The starting design is a nanobody against a bacterial polymerase nucleotidyl transferase domain-containing protein, and it sits with all three CDRs on a mostly helical surface. The structures and binding effects are all computed, not measured, so they may be mistaken.

Target (possibly a single domain): MSSETRRDEVLAILQQFKDRRGERYGITRIGLFGSVARGDSGPDSDIDVVYETDAPNLFRASHMRQELEEWMGCHVDVIRLRARMNPRLKARIQNEARYVT

Starting nanobody: QVQLVETGGGLVQAGGSLRLSCAASGSTSRLLYMGWFRQAPGKEREFVATIFLLGDRSYYADSVKGRFTISRDNGKNMVYLQMHSLKPEDTAIYYCAASRVLGSDWYARPSYWGQGTQVTVSS

The two are predicted to dock like this:
């Protein structure tokens, strides 16, 4: 299976998630970054998701991650994009992220 | 709960064709893949083909590439396996399978199985 194929499948799930859950979580943008987004993932690579929200809430974020894992059927790491965050991580996200529409 | 029901198995002569169908019912909205496995007498169950349900991308075992085609209807409810140029080594119980697991593990970790349908290819 190609790395491009895995990326496309993850983005399809994220698009459906945004369409059906975007309002619940106040999602303004959601995307994929990290090894899957770069196309150099293995079969056991974690899925790295970045999102922006107009309604940030710690418990809602935890619930969103759990629901994303349920939809993906595997472990998902979720990061909210913030103005103040680790600058290396922020730069990686800015360079790598592929957002759904 | 997802239930999978296979139809279309039977006896066919070598070189012949057969079409298997799988109907899925229950809570199907979370399924990512549907596909087929087979088990010949005395062998382990092996992957045959699968299709990604949020798109049209299909995946095949090397032993069936070019001879078998997996397809689905516009919904997630029906998956078909069109088999051509059948050989005696294709003789097996064919199981419909469905997976909720993303990625390259989809052929190793089906979440649900059908009861199977016998395909017998005679020479």
């Amino acid at each position: 299976m190609s790395s491009e194929t895995r990326r496309d499948e993850v983005l399809a799930i994220l698009q459906q998630f945004k369409d059906r859950r975007g309002e619940r979580y106040g999602i303004t943008r959601i995307g994929l970054f990290g090894s899957v987004a770069r196309g150099d993932s293995g079969p056991d690579s974690d899925i790295d998701v970045v999102y922006e929200t107009d309604a940030p809430n710690l418990f809602r974020a935890s619930h969103m991650r759990q629901e994303l894992e349920e939809w993906m059927g595997c472990h998902v790491d979720v990061i909210r994009l913030r103005a103040r965050m680790n600058p290396r991580l922020k730069a990686r996200i800015q360079n790598e992220a592929r957002y759904v529409t | 709960q997802v239930q999978l029901v296979e139809t279309g198995g039977g006896l066919v002569q070598a070189g012949g064709s057969l079409r298997l169908s799988c109907a899925a019912s229950g809570s199907t909205s979370r399924l990512l893949y549907m596909g087929w496995f087979r088990q010949a007498p005395g062998k382990e169950r092996e992957f045959v083909a699968t299709i990604f349900l949020l798109g049209d991308r299909s995946y095949y075992a090397d032993s069936v590439k070019g001879r078998f085609t997996i397809s689905r209807d516009n919904g997630k409810n029906m998956v078909y396996l069109q088999m051509h140029s059948l050989k005696p080594e294709d003789t097996a119980i064919y199981y419909c399978a469905a997976s909720r697991v993303l990625g390259s593990d989809w052929y190793a970790r089906p979440s649900y199985w059908g009861q199977g349908t016998q395909v017998t290819v005679s020479s």

Numbering is sequential along each chain, not by an antibody scheme. The binder's Leu32, Tyr33, Phe52, Leu54, Arg57 and Tyr59 line the target helix carrying Thr5, Asp8, Glu9, Ala12 and Ile13. In CDR1, Arg30 reaches target Glu70 and Trp71, while Leu102 in CDR3 rests against target Val10, Ile13 and Met72.

## Mutant 1

L32V+L54K+S104D ranks far worse than the starting sequence, and no reliable pose emerges. Binder Leu32 and Leu54 both cover target Ile13, with Leu54 also on Ala12, while Ser104 only grazes the target. Shrinking one leucine and charging the other may spoil a nonpolar patch, though the three effects can't be separated.

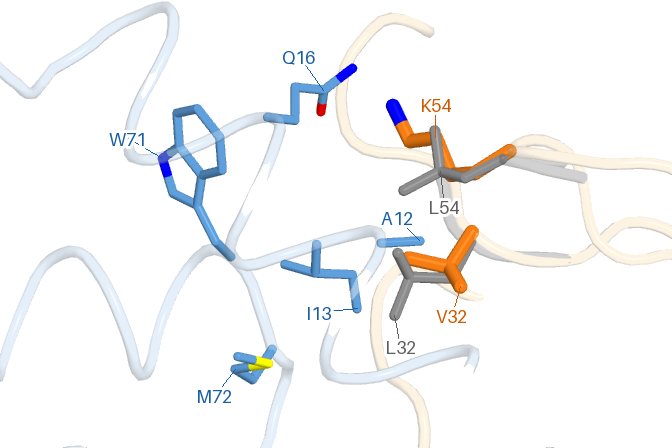
L54K and L32V overlaid on the earlier pose near target Ala12, Ile13 and Trp71, with old side chains gray, new ones orange and target residues blue. Dashes in these pictures mark polar contacts in a single prediction; the description keeps to bonds found in a majority of the models.

## Mutant 2

R30K+Y33D is predicted to weaken binding greatly. In the parent sequence, Arg30 forms a salt bridge with target Glu70, and Tyr33 hydrogen-bonds to target Glu9. The mutant can't be placed confidently. Repulsion between Asp33 and Glu9 is a plausible cause, but the lysine could contribute too.

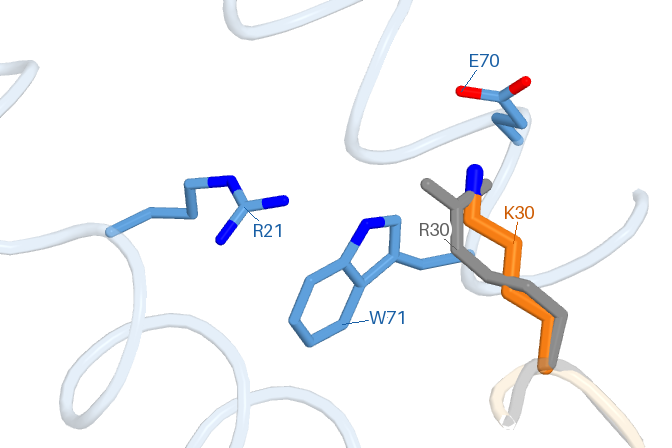
R30K overlaid on the earlier pose, beside target Arg21, Glu70 and Trp71.

## Mutant 3

Y59A+R100L+S104D is computed to be highly unfavorable, with no dependable pose. Alanine removes the ring and hydroxyl with which binder Tyr59 touches target Met1 and hydrogen-bonds to Glu9. The binder's Arg100 and Ser104 make only glancing contact, although Asp104 would bring negative charge toward the target loop bearing Asp44. Any of these changes could matter.

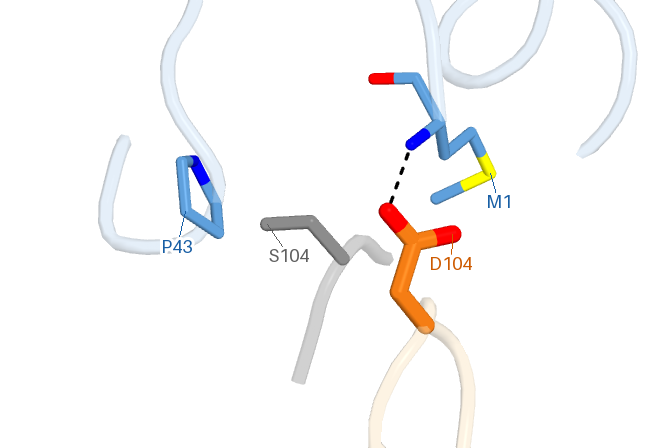
S104D with target Met1 and Pro43.

## Mutant 4

With R57K+Y59W+V101P, the nanobody is expected to be a much weaker binder, and its placement becomes uncertain. Binder Arg57 normally bonds to target Thr5 and Asp8, and Tyr59 to Glu9; lysine and tryptophan may not reproduce that geometry. Val101 hardly meets the target, but a proline there could reshape CDR3.

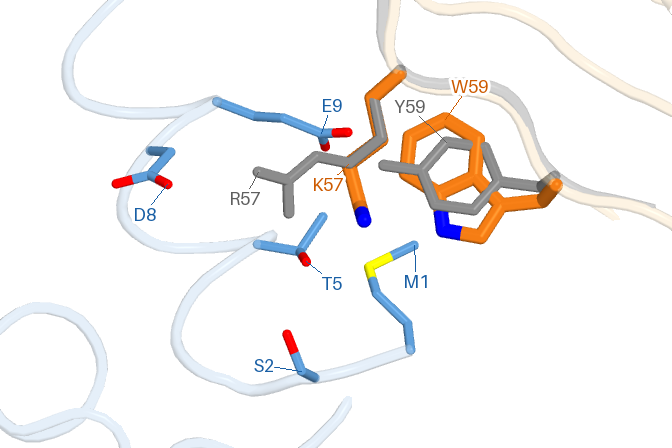
Y59W and R57K superimposed on the earlier pose, with target Met1, Thr5, Asp8 and Glu9.

## Mutant 5

R30Y+F52S+D105N ranks much worse and yields no convincing complex. Asn105 removes a negative charge near target Asp44, which sounds helpful. However, Tyr30 can't keep the salt bridge to target Glu70, and Ser52 lacks the ring that lies on target Glu9 and Ala12. Those losses probably outweigh any relief.

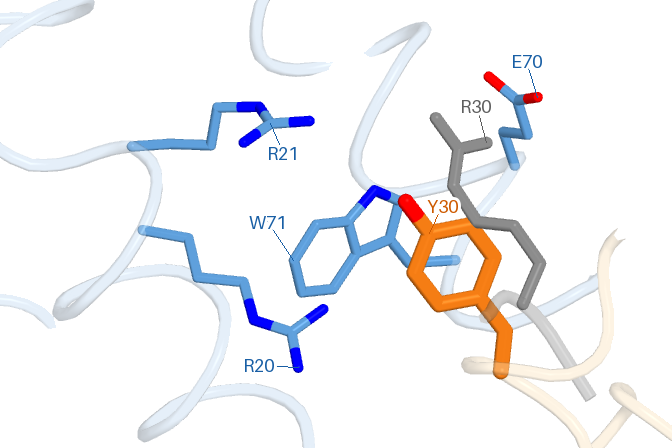
R30Y among target Arg20, Arg21, Glu70 and Trp71.

## Mutant 6

The pair F52T+R100F is predicted to weaken binding sharply, again without a settled pose. Threonine is likely too small to replace binder Phe52 over target Glu9 and Ala12. Arg100 is peripheral, but a phenylalanine there may carry its own cost.

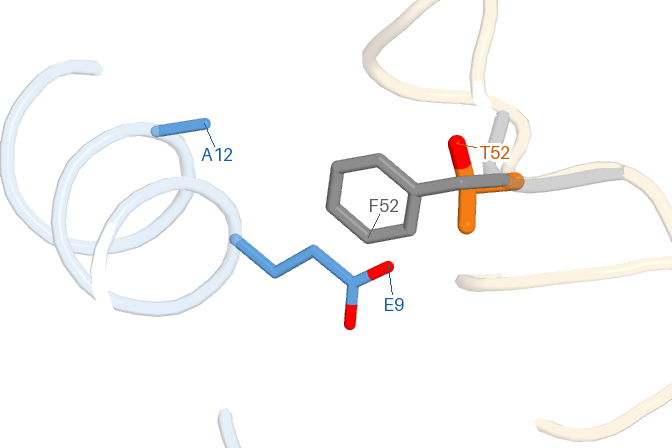
F52T laid onto the earlier pose, next to target Glu9 and Ala12.

## Mutant 7

S104R ranks better than the starting sequence. Binder Ser104 only brushes target Met1, Arg6 and Pro43, whereas arginine lies against Pro43 and Asp44 and forms a salt bridge with the latter. Its reach and positive charge appear to suit this acidic loop. That also fits the poor showing of both mutants containing S104D, though neither isolates it. S104R joins the parent sequence.

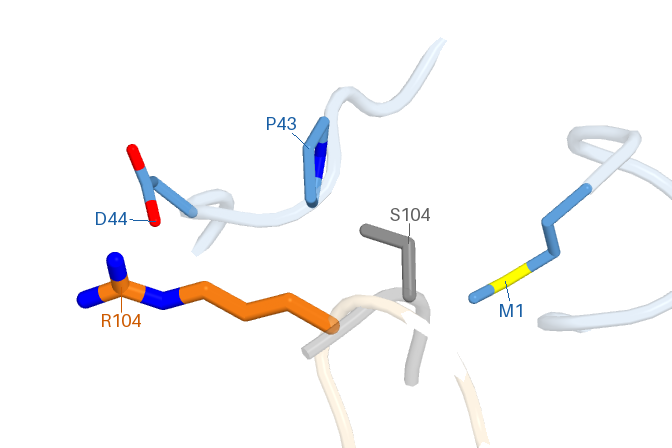
S104R with target Met1, Pro43 and Asp44.

## Mutant 8

Adding S29D+L102R is predicted to strengthen binding. Where binder Ser29 scarcely reaches target Arg20, Asp29 gains packing, a salt bridge and a backbone hydrogen bond with it.

Leu102 in the parent sequence contacts target Arg6, Ile13 and Met72, with a backbone-to-backbone hydrogen bond to Met72. Arg102 lies along Val10, Ile13 and Met72 and hydrogen-bonds to the backbones of Trp71 and Met72. Its long aliphatic stem seems to stand in for leucine, despite the like charge of nearby target Arg6. Elsewhere, binder Phe52 picks up target Ile13, and Val101 loses its packing against target Gly73. Either mutation could drive the gain, and both carry forward.

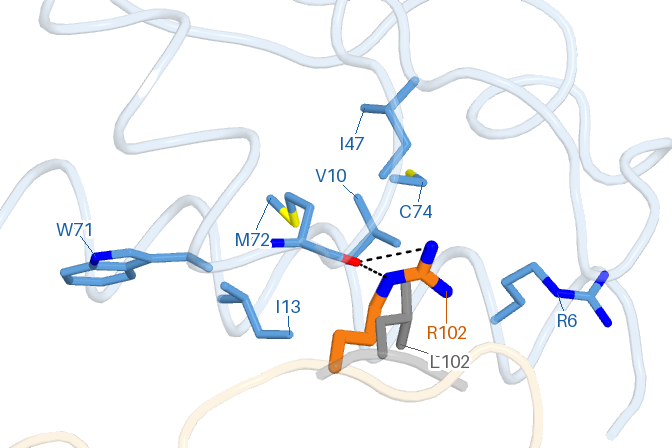
L102R among target Arg6, Val10, Ile13, Trp71 and Met72.

## Mutant 9

Y33R is computed to be strongly unfavorable. Binder Tyr33 both rests on target Glu9 and hydrogen-bonds to it. Arginine looks like a natural partner for glutamate, yet no trustworthy pose results. This suggests that the ring's shape and the position of its hydroxyl matter more than complementary charge.

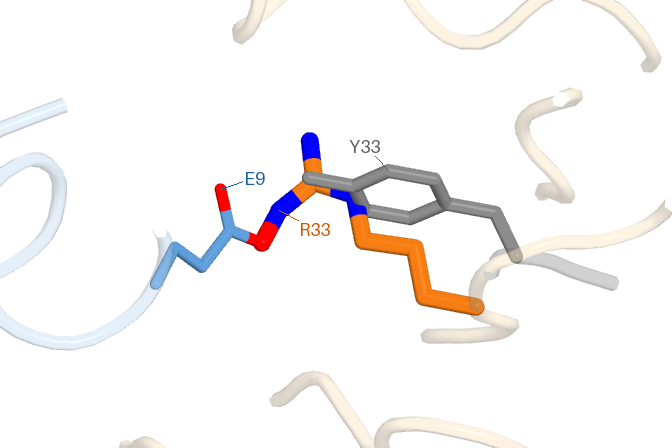
Y33R beside target Glu9.

## Mutant 10

D29I ranks far below the parent sequence and leaves the pose unresolved. Isoleucine can't keep Asp29's salt bridge to target Arg20. Since the original serine supports a pose without that bridge, a branched, nonpolar side chain may also be a poor fit in itself.

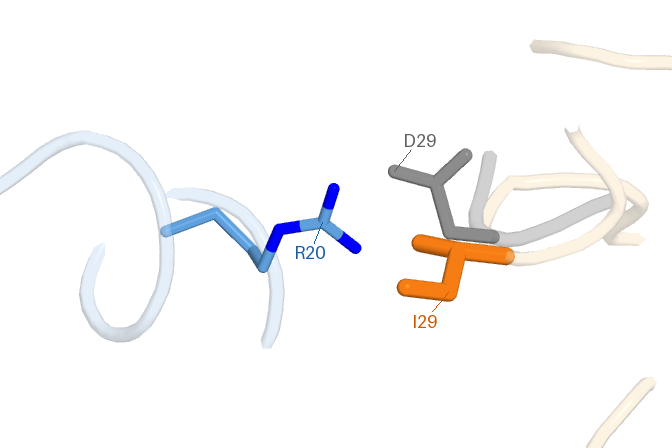
D29I overlaid on the earlier pose at target Arg20.

## Mutant 11

F52I is expected to give a much weaker binder, with no well-defined complex. Binder Phe52 now spans target Glu9, Ala12 and Ile13. Isoleucine is hydrophobic too, so the broad, flat ring is probably what counts, consistent with the earlier serine and threonine mutants.

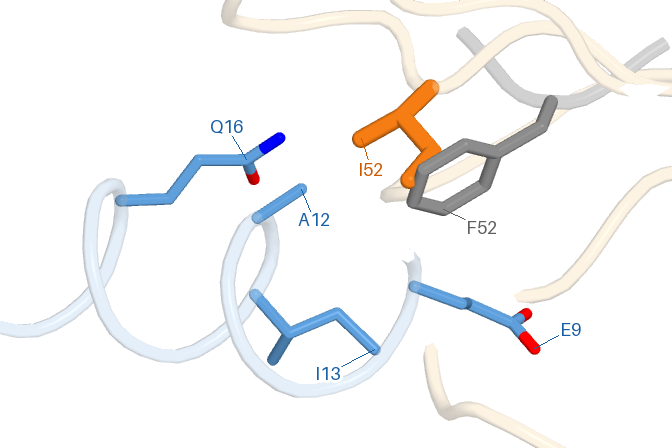
F52I with target Glu9, Ala12, Ile13 and Gln16.

## Mutant 12

R102L+D105L is predicted to weaken binding substantially. The restored Leu102 covers target Glu9, Val10, Ile13 and Met72, but the hydrogen bonds to the Trp71 and Met72 backbones disappear, and binder Phe52 loses Ile13. That points to a role for Arg102. Binder position 105 has no lasting contact before or after, though leucine there could affect the loop indirectly.

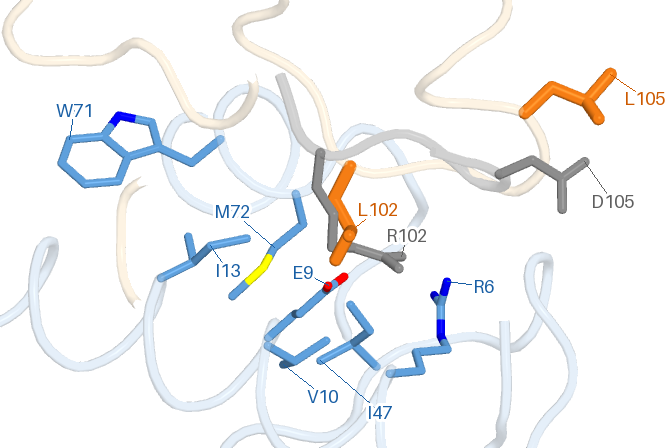
R102L and D105L with target Glu9, Val10, Ile13, Trp71 and Met72.

## Mutant 13

G55L+R100I+V101R is computed to be favorable. Binder Gly55 makes no stable contact, whereas Leu55 settles on target Asp8 and Ala12. Val101 only skims the surface, while Arg101 lies against target Glu70 and Gly73 and hydrogen-bonds to the backbones of Glu69 and Glu70. Carbonyls near a helix's C-terminal end are often good partners for arginine. Ile100 gives up only Arg100's faint touch on target Trp71.

The new contacts at 55 and 101 plausibly account for the gain, in unknown proportions. All three mutations enter the parent sequence.

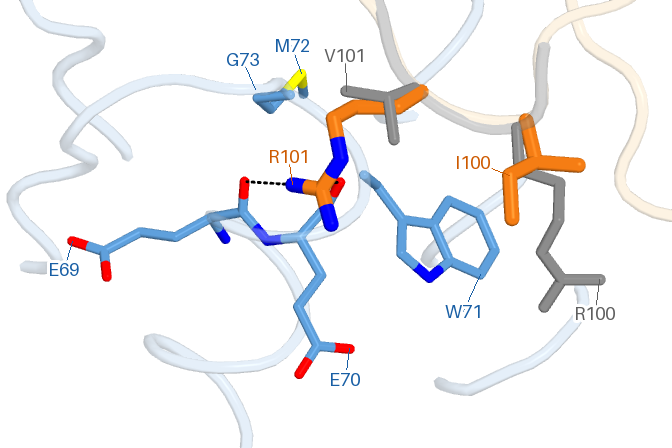
V101R and R100I beside the target stretch from Glu69 to Gly73.

## Mutant 14

L31I+L54P+R57T ranks far worse. Binder Leu54 covers target Ala12, Ile13 and Gln16, but proline merely grazes Ala12 and Gln16. Thr57 loses Arg57's packing and salt bridge with target Asp8, and position 31 has no persistent contact either way. A looser CDR2 hold on the helix is the likely explanation.

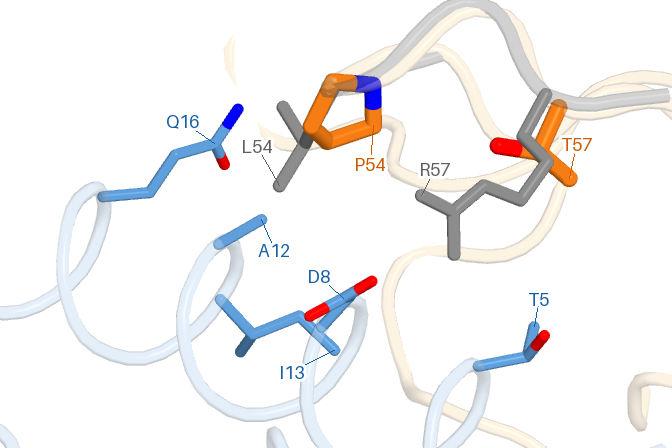
L54P and R57T with target Asp8, Ala12, Ile13 and Gln16.

## Mutant 15

Y59F is predicted to weaken binding by a large margin. The binder's ring stays on target Thr5 and now meets Met1, but loses both its packing and its hydrogen bond with Glu9. Only a hydroxyl has been removed, so this is unusually clean evidence that the bond to Glu9 matters in the model.

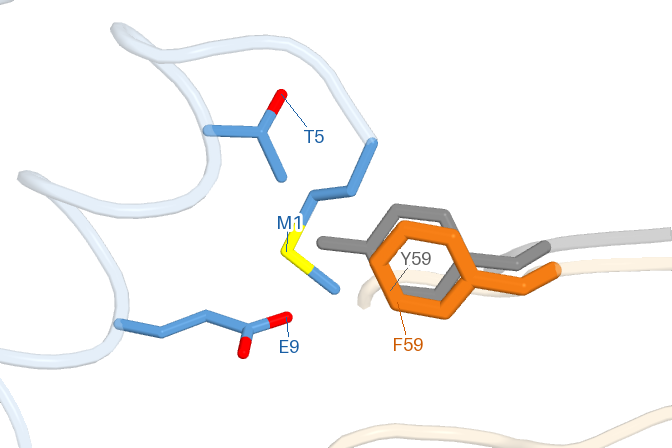
Y59F with target Met1, Thr5 and Glu9.

## Mutant 16

The L54P+D56G+R57T mutant is expected to be a weaker binder. Pro54 again gives up most of leucine's contact with the target helix, and Thr57 drops the salt bridge to target Asp8. Neither Asp56 nor Gly56 engages the target steadily. The penalty is smaller than in mutant 14, a difference the contacts don't explain.

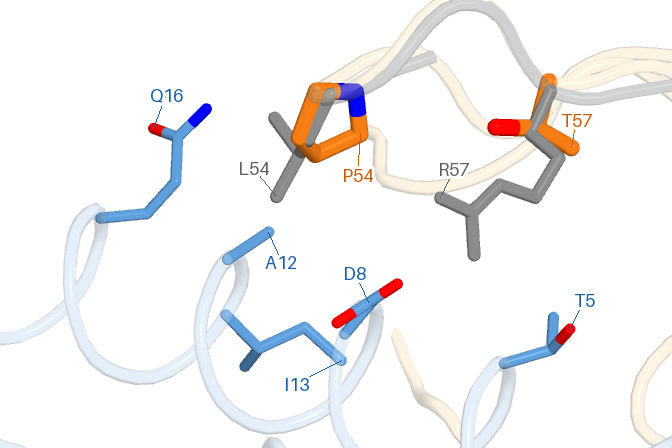
L54P and R57T along target Thr5, Asp8, Ala12, Ile13 and Gln16.

## Mutant 17

L54P+D105S+A108D is computed to be unfavorable. Binder Arg57 is retained this time, but Pro54 still forfeits close packing on target Ala12, Ile13 and Gln16. Binder positions 105 and 108 lack stable contacts in either form, which makes the proline the leading suspect without proving it.

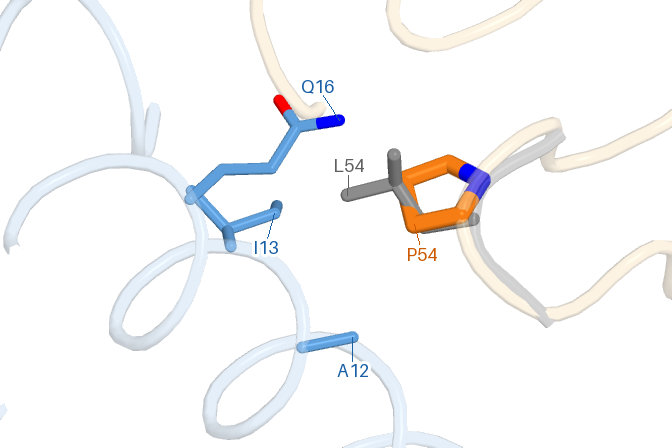
L54P near target Ala12, Ile13 and Gln16.

## The resulting design

The best design overall is mutant 13, which carries S29D+G55L+R100I+V101R+L102R+S104R. It ranks far better than the start and has a confidently predicted interface.

Final sequence: QVQLVETGGGLVQAGGSLRLSCAASGSTDRLLYMGWFRQAPGKEREFVATIFLLLDRSYYADSVKGRFTISRDNGKNMVYLQMHSLKPEDTAIYYCAASIRRGRDWYARPSYWGQGTQVTVSS

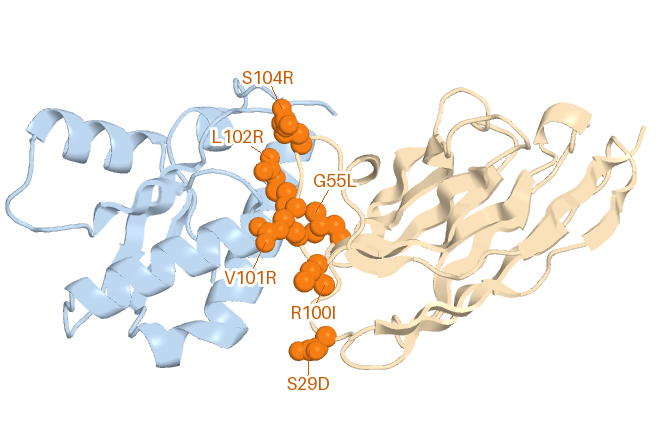
The whole final complex, with the target pale blue, the binder pale orange and side chains that differ from the start as orange spheres.

The predictions favor an aromatic core around target Glu9, with binder Tyr33 and Tyr59 supplying hydrogen bonds and Phe52 lying across the helix. Single mutations support all three. Beside them, leucines at 32, 54 and 55 cover the patch around target Ala12 and Ile13, and Arg57 pairs with target Asp8, though the evidence for these comes from combined mutations.

Around that core, the models favor charged side chains with specific partners: binder Asp29 for target Arg20, and Arg104 for target Asp44. Arg101 and Arg102, each introduced alongside other changes, combine packing with hydrogen bonds to the target backbone from Glu69 to Met72, while Arg30 rests on target Trp71.

The predictions argue against replacing the ring at 33 or 52, removing the hydroxyl at 59, or putting a nonpolar residue like isoleucine at 29. Less directly, they disfavor proline or lysine at 54, a short side chain at 57 and an acid at 104. Every predicted gain keeps the aromatic core intact and adds contacts from positions that previously made few or none.